The starting design is a 64-residue minibinder that rests two helices and their connecting loop against an archaeal medium-chain acyl-CoA ligase, or possibly one domain of it.

Target: MPDGRIRILDRVDDTIKSGGEWIPSSILESIIVDTTTVANAAVLGKPDDEWGEGPVAAVTPVDDTFEKESVYDQLTKAVEKGQINDWWIPDEIFTLDELPLTSTSKIQKETLRERLDLKHS

Starting design: SHMSLQELTRAAVRIGKIRYLKENGIPLNADGSDKGLSSKVMRAYIKLAKRIFKEMKAAQDAAQ

A model of the two together, with the target as the first chain:
């Protein structure tokens, strides 16, 4: 059973429905920030014609040594370990100087979605 | 007989993986694991799986 109504509401913006499954964005975010060159990460749902949504990631690098392929390597290792499914690998990784934060240092995913133009026609 | 979206997705991913690896001469691991598959390969067969999903869903919907 889920933990209850309050917990589920706190995670509504953190879940992505893709191909009939709920992808917890926090699991993907945790794997991505384990990449040593990543300072922060947010995972969002992007509209997808076939699966409803697909995950995309926005990352802030620690410094100029960052390469997106290092993030994909972390995600691929997680697939090999059975921690995530292969279709959960984000379709795109956006590199940003900063992520929009609330006054409590939470990532403003609604603002980030607008900045990345994730509302498709 | 009517597959859920989750069942269609899992079937399409399995079919797309096997078809893509075979067409590209990449052997399947004997233990069924994903060991040694790059993210580039995975992202490529997921693109194929999306097309397969679309076809399977359309066929299922037309049979209704």
């Amino acid at each position: 059973m889920p933990d209850g109504r309050i917990r589920i509401l706190d995670r509504v913006d953190d879940t992505i429905k893709s191909g009939g499954e709920w992808i917890p964005s926090s699991i993907l975010e945790s794997i991505i920030v384990d990449t040593t060159t990543v300072a922060n990460a947010a995972v969002l749902g992007k509209p997808d014609d076939e699966w409803g949504e697909g995950p995309v990631a926005a990352v802030t690098p620690v410094d100029d040594t960052f390469e997106k392929e290092s993030v994909y390597d972390q995600l691929t290792k997680a697939v090999e370990k059975g921690q995530i499914n292969d279709w959960w690998i984000p379709d795109e990784i956006f590199t940003l100087d900063e992520l929009p934060l609330t006054s409590t240092s939470k990532i403003q995913k609604e603002t980030l979605r607008e900045r990345l133009d994730l509302k498709h026609s | 007989s009517h597959m859920s979206l989750q069942e269609l997705t899992r079937a399409a991913v399995r079919i797309g993986k096997i078809r893509y690896l075979k067409e590209n001469g990449i052997p399947l691991n004997a233990d069924g694991s994903d060991k040694g598959l790059s993210s580039k390969v995975m992202r490529a067969y997921i693109k194929l799986a999306k097309r397969i999903f679309k076809e399977m869903k359309a066929a299922q919907d037309a049979a209704q």

The binder's first helix lies against the target's Gly19, Glu21, Trp51 and Trp87, and its loop meets target Val79 and Glu80. Its second helix runs from target Tyr72 and Ile89 to an acidic patch formed by Asp48, Glu50 and Asp91. All structures and binding effects here are model predictions, and experiments might show otherwise. Each candidate makes replacements in the template, the best binder so far.

The first candidate is K35R+K50M. Binder Lys35 grazes target Glu80, while Lys50 forms salt bridges with target Asp48 and Asp91 and leans on Trp51. Is it predicted to bind less well than the template?

Result: Yes, far less well. No reliable pose emerges. Removing a positive charge from the acidic patch is a plausible cause, though the two replacements are not separated.

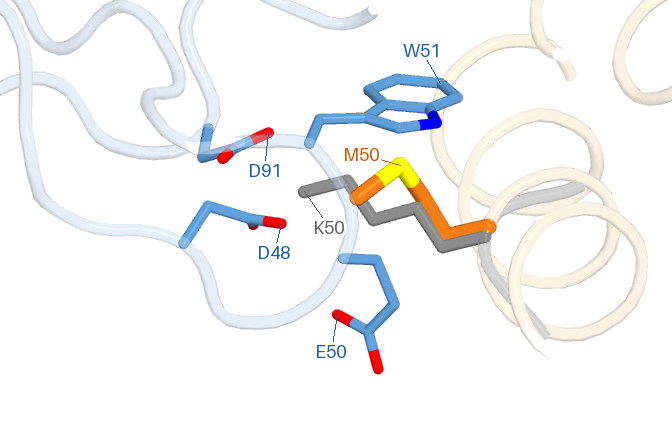
K50M, laid onto the earlier design's pose, with the old side chain in gray, the new in orange, and target Asp48, Glu50, Trp51 and Asp91 in blue. Each close-up shows one of several predicted models, with close polar atoms joined by dashes; a bond that most other predictions lack is treated as absent in the text.

Binder Arg43 rests on target Tyr72 and Ile89. Would R43H be preferred over the template?

Result: No; neither is predicted to bind better. Histidine keeps both contacts and hydrogen-bonds to the backbone of target Pro90. Binder Ser39 loses its bond to target Glu69, perhaps offsetting that gain.

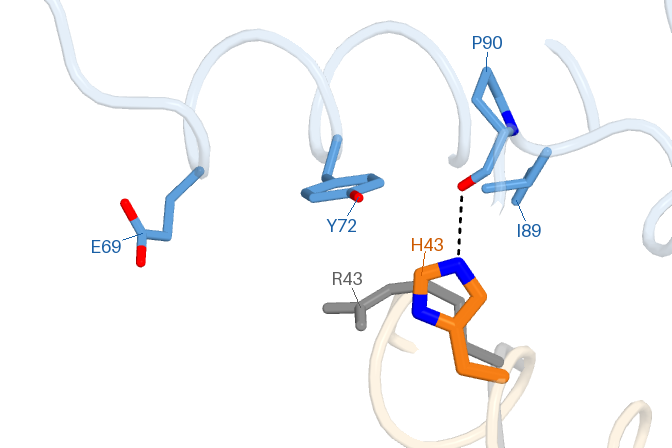
R43H with target Glu69, Tyr72, Ile89 and Pro90.

K35V+R43H replaces both the binder lysine that skims target Glu80 and the arginine on target Tyr72 and Ile89. Does it show enhanced affinity?

Result: Yes, predicted affinity is enhanced, and this becomes the template. His43 again bonds to target Pro90. Since R43H alone is neutral, Val35 seems to matter, by itself or together with histidine. It hardly touches Glu80, so its contacts do not explain the gain.

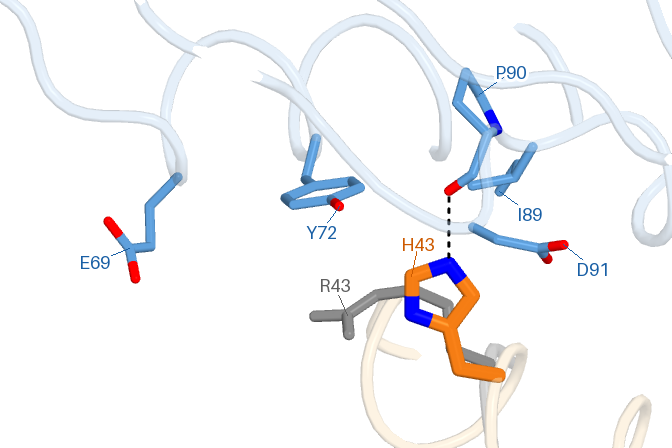
R43H with target Glu69, Tyr72, Ile89, Pro90 and Asp91.

Binder Phe53 lies against target Glu50 and Trp51. What is the likely effect of F53S?

Result: Likely no real change in binding, and the template stands. Serine gives up Glu50 but touches and hydrogen-bonds to Trp51, which binder Ala49 now also meets. These contacts may compensate for the missing ring.

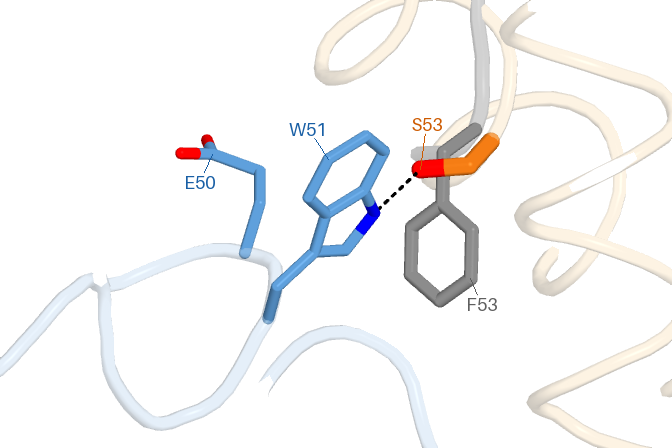
F53S with target Glu50 and Trp51.

In L37F+K50R, the outgoing binder leucine brushes target Thr76, and the lysine pairs with target Asp48 and Asp91 while touching Glu50 and Trp51. Would this candidate bind any differently from the template?

Result: Yes, more weakly, according to the prediction. Arg50 keeps Trp51 and the salt bridge to Asp91 but loses the one to Asp48. Positive charge alone may not be enough here, although Phe37, which only grazes the target, could share the blame.

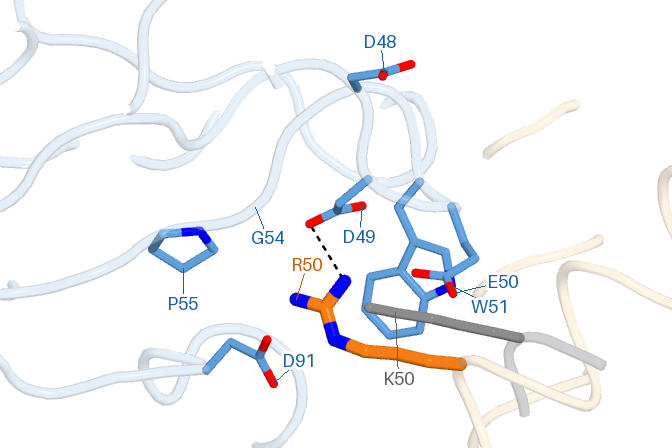
K50R with nearby target residues, including Asp48, Glu50, Trp51 and Asp91.

Binder Val13 contacts the target's Trp51 and Trp87. Does V13A bind less well than the template?

Result: No, it is expected to bind about as well, and the template is kept. Alanine reaches neither tryptophan, while binder Met42 picks up target Asp86 and Ile89. The valine's contacts appear dispensable.

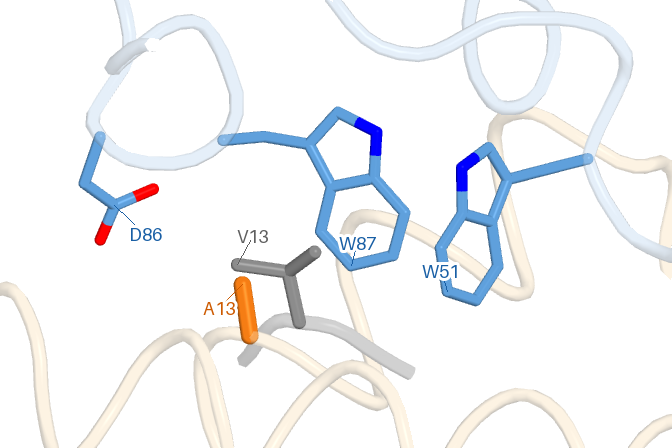
V13A with target Trp51, Asp86 and Trp87.

Binder Asp34, in the loop, sits on target Val79 and close to Asp86. Would D34N be preferred for engaging the target?

Result: Yes, it is predicted to bind better and becomes the template. Asparagine retains Val79, and binder Met42 shifts from Val79 to target Asp86 and Ile89. A neutral amide of similar size probably relieves the repulsion between the two aspartates.

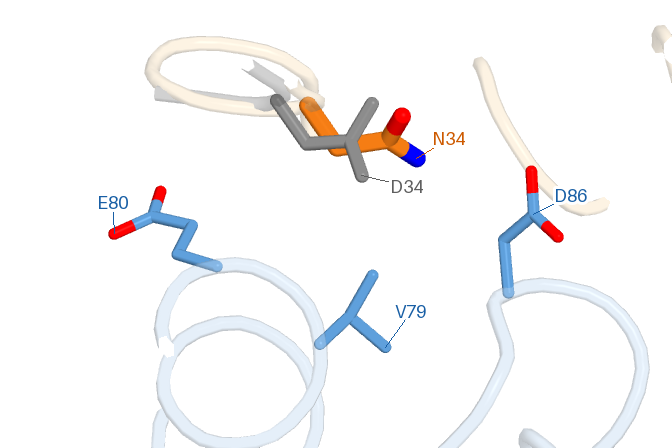
D34N with target Val79, Glu80 and Asp86.

Binder Thr9 hydrogen-bonds to the backbone of target Gly19 and nestles against that residue, Trp51 and Trp87. Does T9Q show enhanced affinity?

Result: No, computed affinity is diminished. Glutamine keeps the packing but bonds to the target backbone at Ser18 and Gly20 instead, and binder Gln6 loses its bond to target Glu21. The longer side chain seems to fit this spot less well.

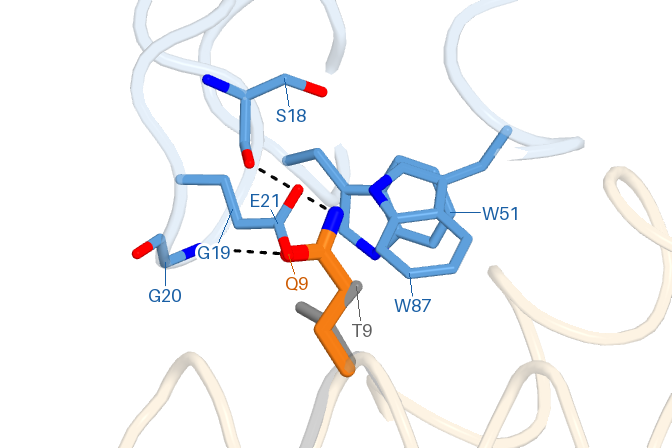
T9Q with target Ser18 through Glu21, Trp51 and Trp87.

Binder His2 makes no lasting contact with the target, whereas Ile46 rests on target Trp51 and Trp87. What is the likely effect of H2P+I46V?

Result: Likely a gain in binding, so both replacements enter the template. Val46 touches the same tryptophans, and Pro2 stays clear of the interface. The contacts do not explain the gain, and neither replacement can be credited alone.

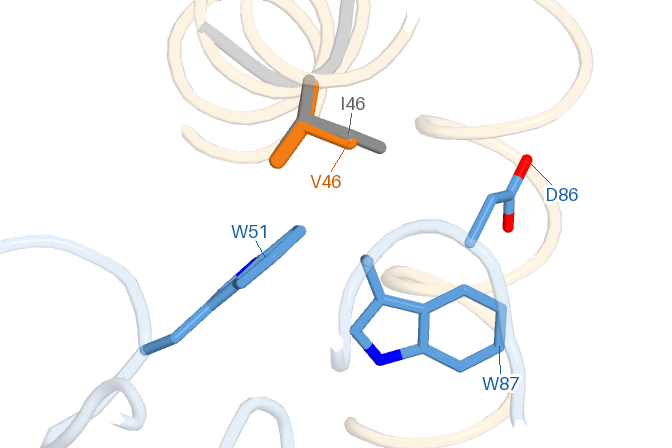
I46V with target Trp51, Asp86 and Trp87.

V46L+K50Y replaces the binder valine on target Trp51 and Trp87 and the lysine bridging target Asp48 and Asp91. Would binding be any different?

Result: Yes, it is predicted to be far weaker, with no dependable pose. Tyrosine cannot form the salt bridges, and leucine may crowd the tryptophans, but either or both could be responsible.

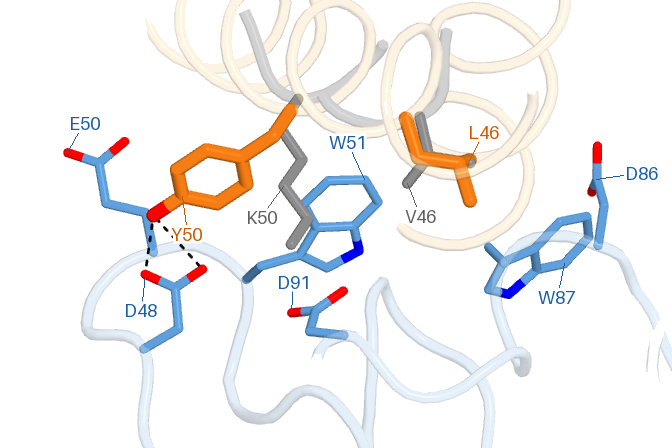
K50Y and V46L with target Asp48, Glu50, Trp51, Asp86, Trp87 and Asp91.

In the current template, binder Val35 leans on target Glu80, and Phe53 on target Glu50 and Trp51. Does V35Y+F53M bind less well?

Result: Yes, far less well in the prediction. Tyr35 scarcely reaches Glu80, Met53 keeps only Trp51, and binder Val13 slips off Trp51. Because position 53 tolerates serine in an earlier template, the bulky tyrosine is a reasonable suspect, though it is not tested alone.

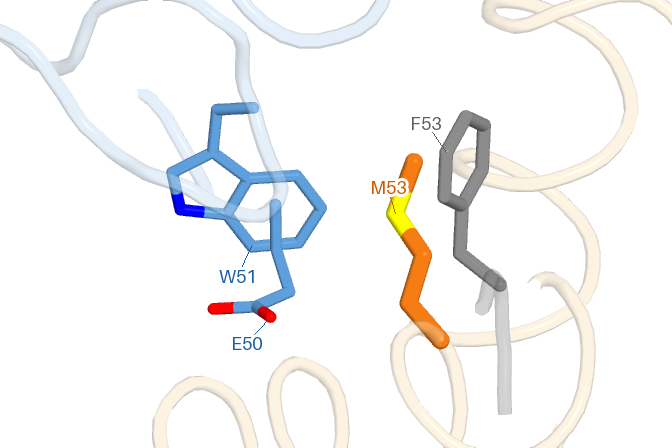
F53M with target Glu50 and Trp51.

Binder His43 lies on target Tyr72 and Ile89 and bonds to the Pro90 backbone, while Phe53 covers target Glu50 and Trp51. Would H43L+F53I be preferred over the template?

Result: No, the template is predicted to bind better. Leu43 keeps its packing and reaches target Asp91 but cannot make the hydrogen bond. Ile53 loses Trp51, which both phenylalanine and serine touch. Either loss might contribute.

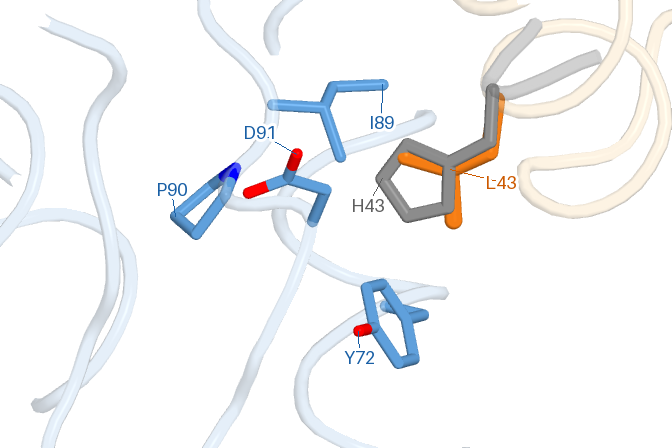
H43L with target Tyr72, Ile89, Pro90 and Asp91.

S39Y+K50E changes the binder serine resting on target Tyr72 and the lysine paired with target Asp48 and Asp91. Does it show enhanced affinity?

Result: No, modelled affinity is greatly diminished. The binder's new glutamate hydrogen-bonds to target Trp51 but brings a negative charge close to Asp48, so repulsion probably replaces attraction. Tyr39 still touches target Tyr72, yet binder His43 loses Tyr72 and Ile89, so both replacements may hurt.

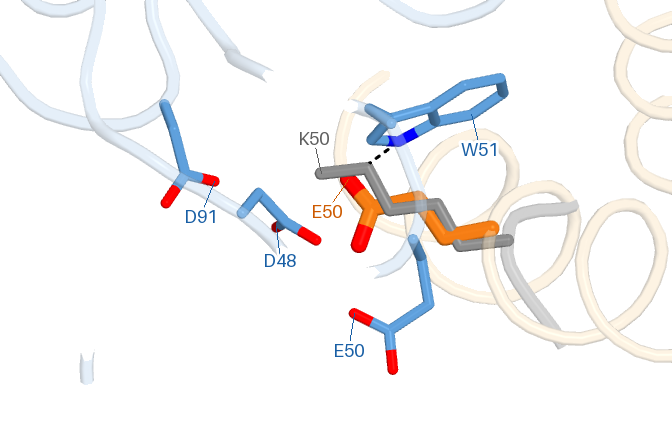
K50E with target Asp48, Glu50, Trp51 and Asp91.

Binder Thr9 now hydrogen-bonds to target Trp51 as well as the Gly19 backbone, and also touches Trp87. What is the likely effect of T9F?

Result: Likely a large loss in binding. Phenylalanine spreads onto target Ser18 and Glu21 but makes neither hydrogen bond, and binder Val13 and Val46 lose Trp51. The ring may be pushing its neighbours off the target.

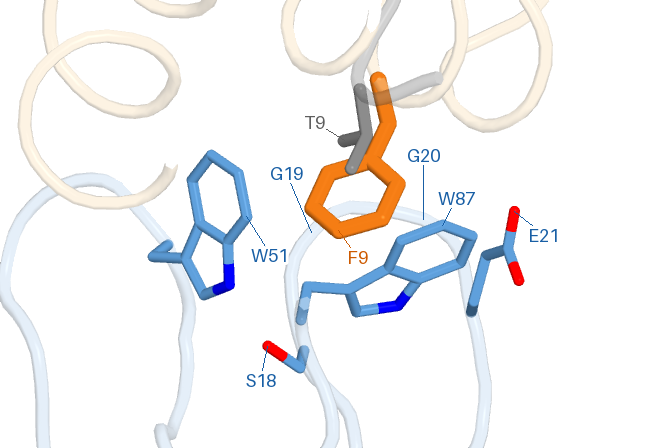
T9F with target Ser18 through Glu21, Trp51 and Trp87.

Binder Lys50 touches target Glu50 and Trp51 while bridging Asp48 and Asp91. Would K50N leave the binder binding any differently?

Result: Yes, it is expected to bind far more weakly. Asparagine retains only Trp51, and binder Val13 and Val46 lose that residue. As the sole replacement, this shows that the lysine matters in its own right, probably for both its charge and its reach.

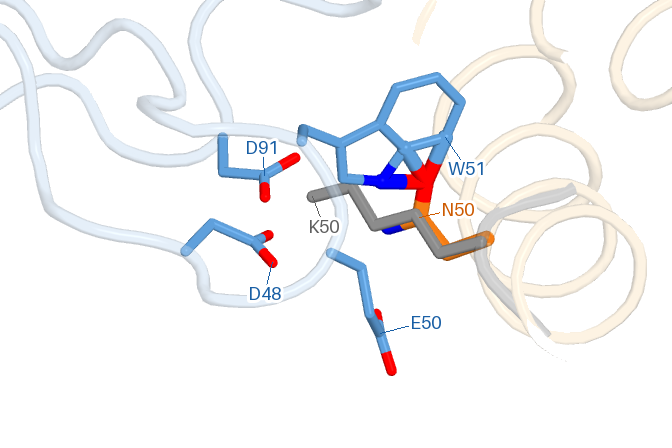
K50N with target Asp48, Glu50, Trp51 and Asp91.

Binder Lys17 just brushes target Asp86, while Tyr45 rests against that aspartate and hydrogen-bonds to it. Does K17E+Y45L bind less well than the template?

Result: Yes, less well, as modelled. Glu17 places a negative charge near Asp86, and Leu45 makes no stable contact. Repulsion and the lost hydrogen bond are both plausible causes, and this candidate cannot distinguish them.

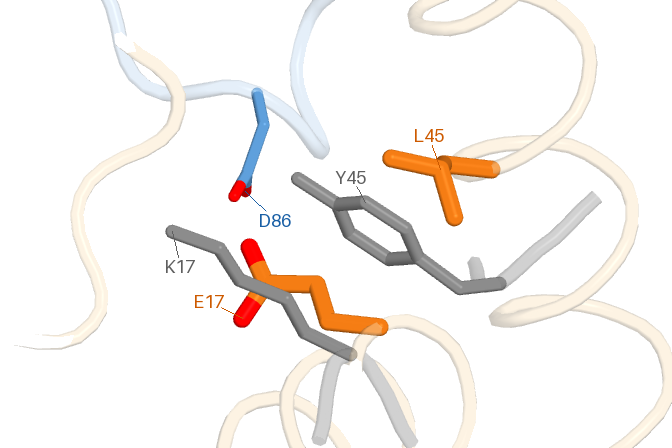
Y45L and K17E with target Asp86.

T9A replaces the binder threonine that bonds to target Gly19 and Trp51 and touches Trp87. Would it be preferred over the template?

Result: No, the template is predicted to bind far better. Alanine keeps only Trp87 and loses both hydrogen bonds. Together with the glutamine and phenylalanine results, this suggests that the site needs a compact side chain able to bond to the Gly19 backbone.

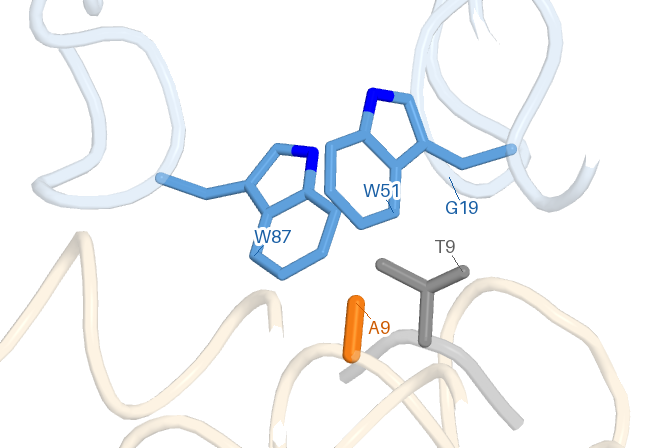
T9A with target Gly19, Trp51 and Trp87.

The best design overall carries H2P+D34N+K35V+R43H+I46V. It is predicted to bind far better than the starting design, with a confidently modelled interface in which binder Asn34 also hydrogen-bonds to target Asp86.

Final design: SPMSLQELTRAAVRIGKIRYLKENGIPLNADGSNVGLSSKVMHAYVKLAKRIFKEMKAAQDAAQ

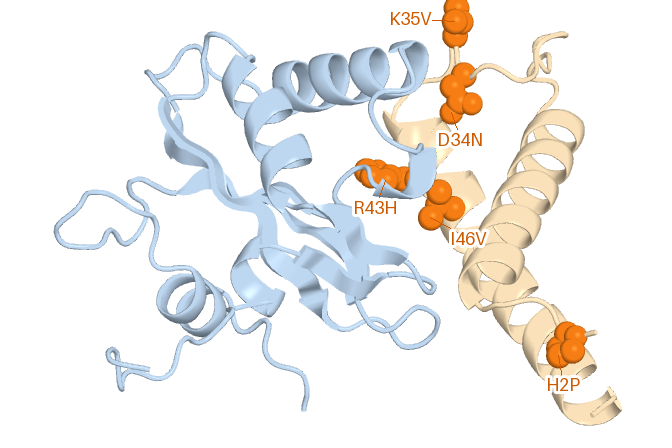
The final complex, with the target pale blue, the binder pale orange and the side chains that differ from the start as orange spheres.

Above all, the predictions favor two binder residues that are there from the start. Position 9 wants threonine, small and hydrogen-bonding, beside target Gly19 and Trp51. Position 50 wants lysine, positive and long enough to pair with both target Asp48 and Asp91. Every candidate that alters either is predicted to bind worse.

Around target Asp86, the predictions favor a neutral amide at binder position 34 and, less certainly, a hydrogen-bonding tyrosine at 45. The best design also has valine at 35 against target Glu80, valine at 46 on the two tryptophans, and histidine at 43 on Tyr72 and Ile89, though none is shown to help alone. Binder positions 13 and 53 are more forgiving, accepting alanine and serine respectively without a predicted gain. The things to avoid are negative charge near target Asp48 or Asp86, loss of the lysine's salt bridges, and anything at position 9 that gives up the bond to Gly19, however much extra surface it touches.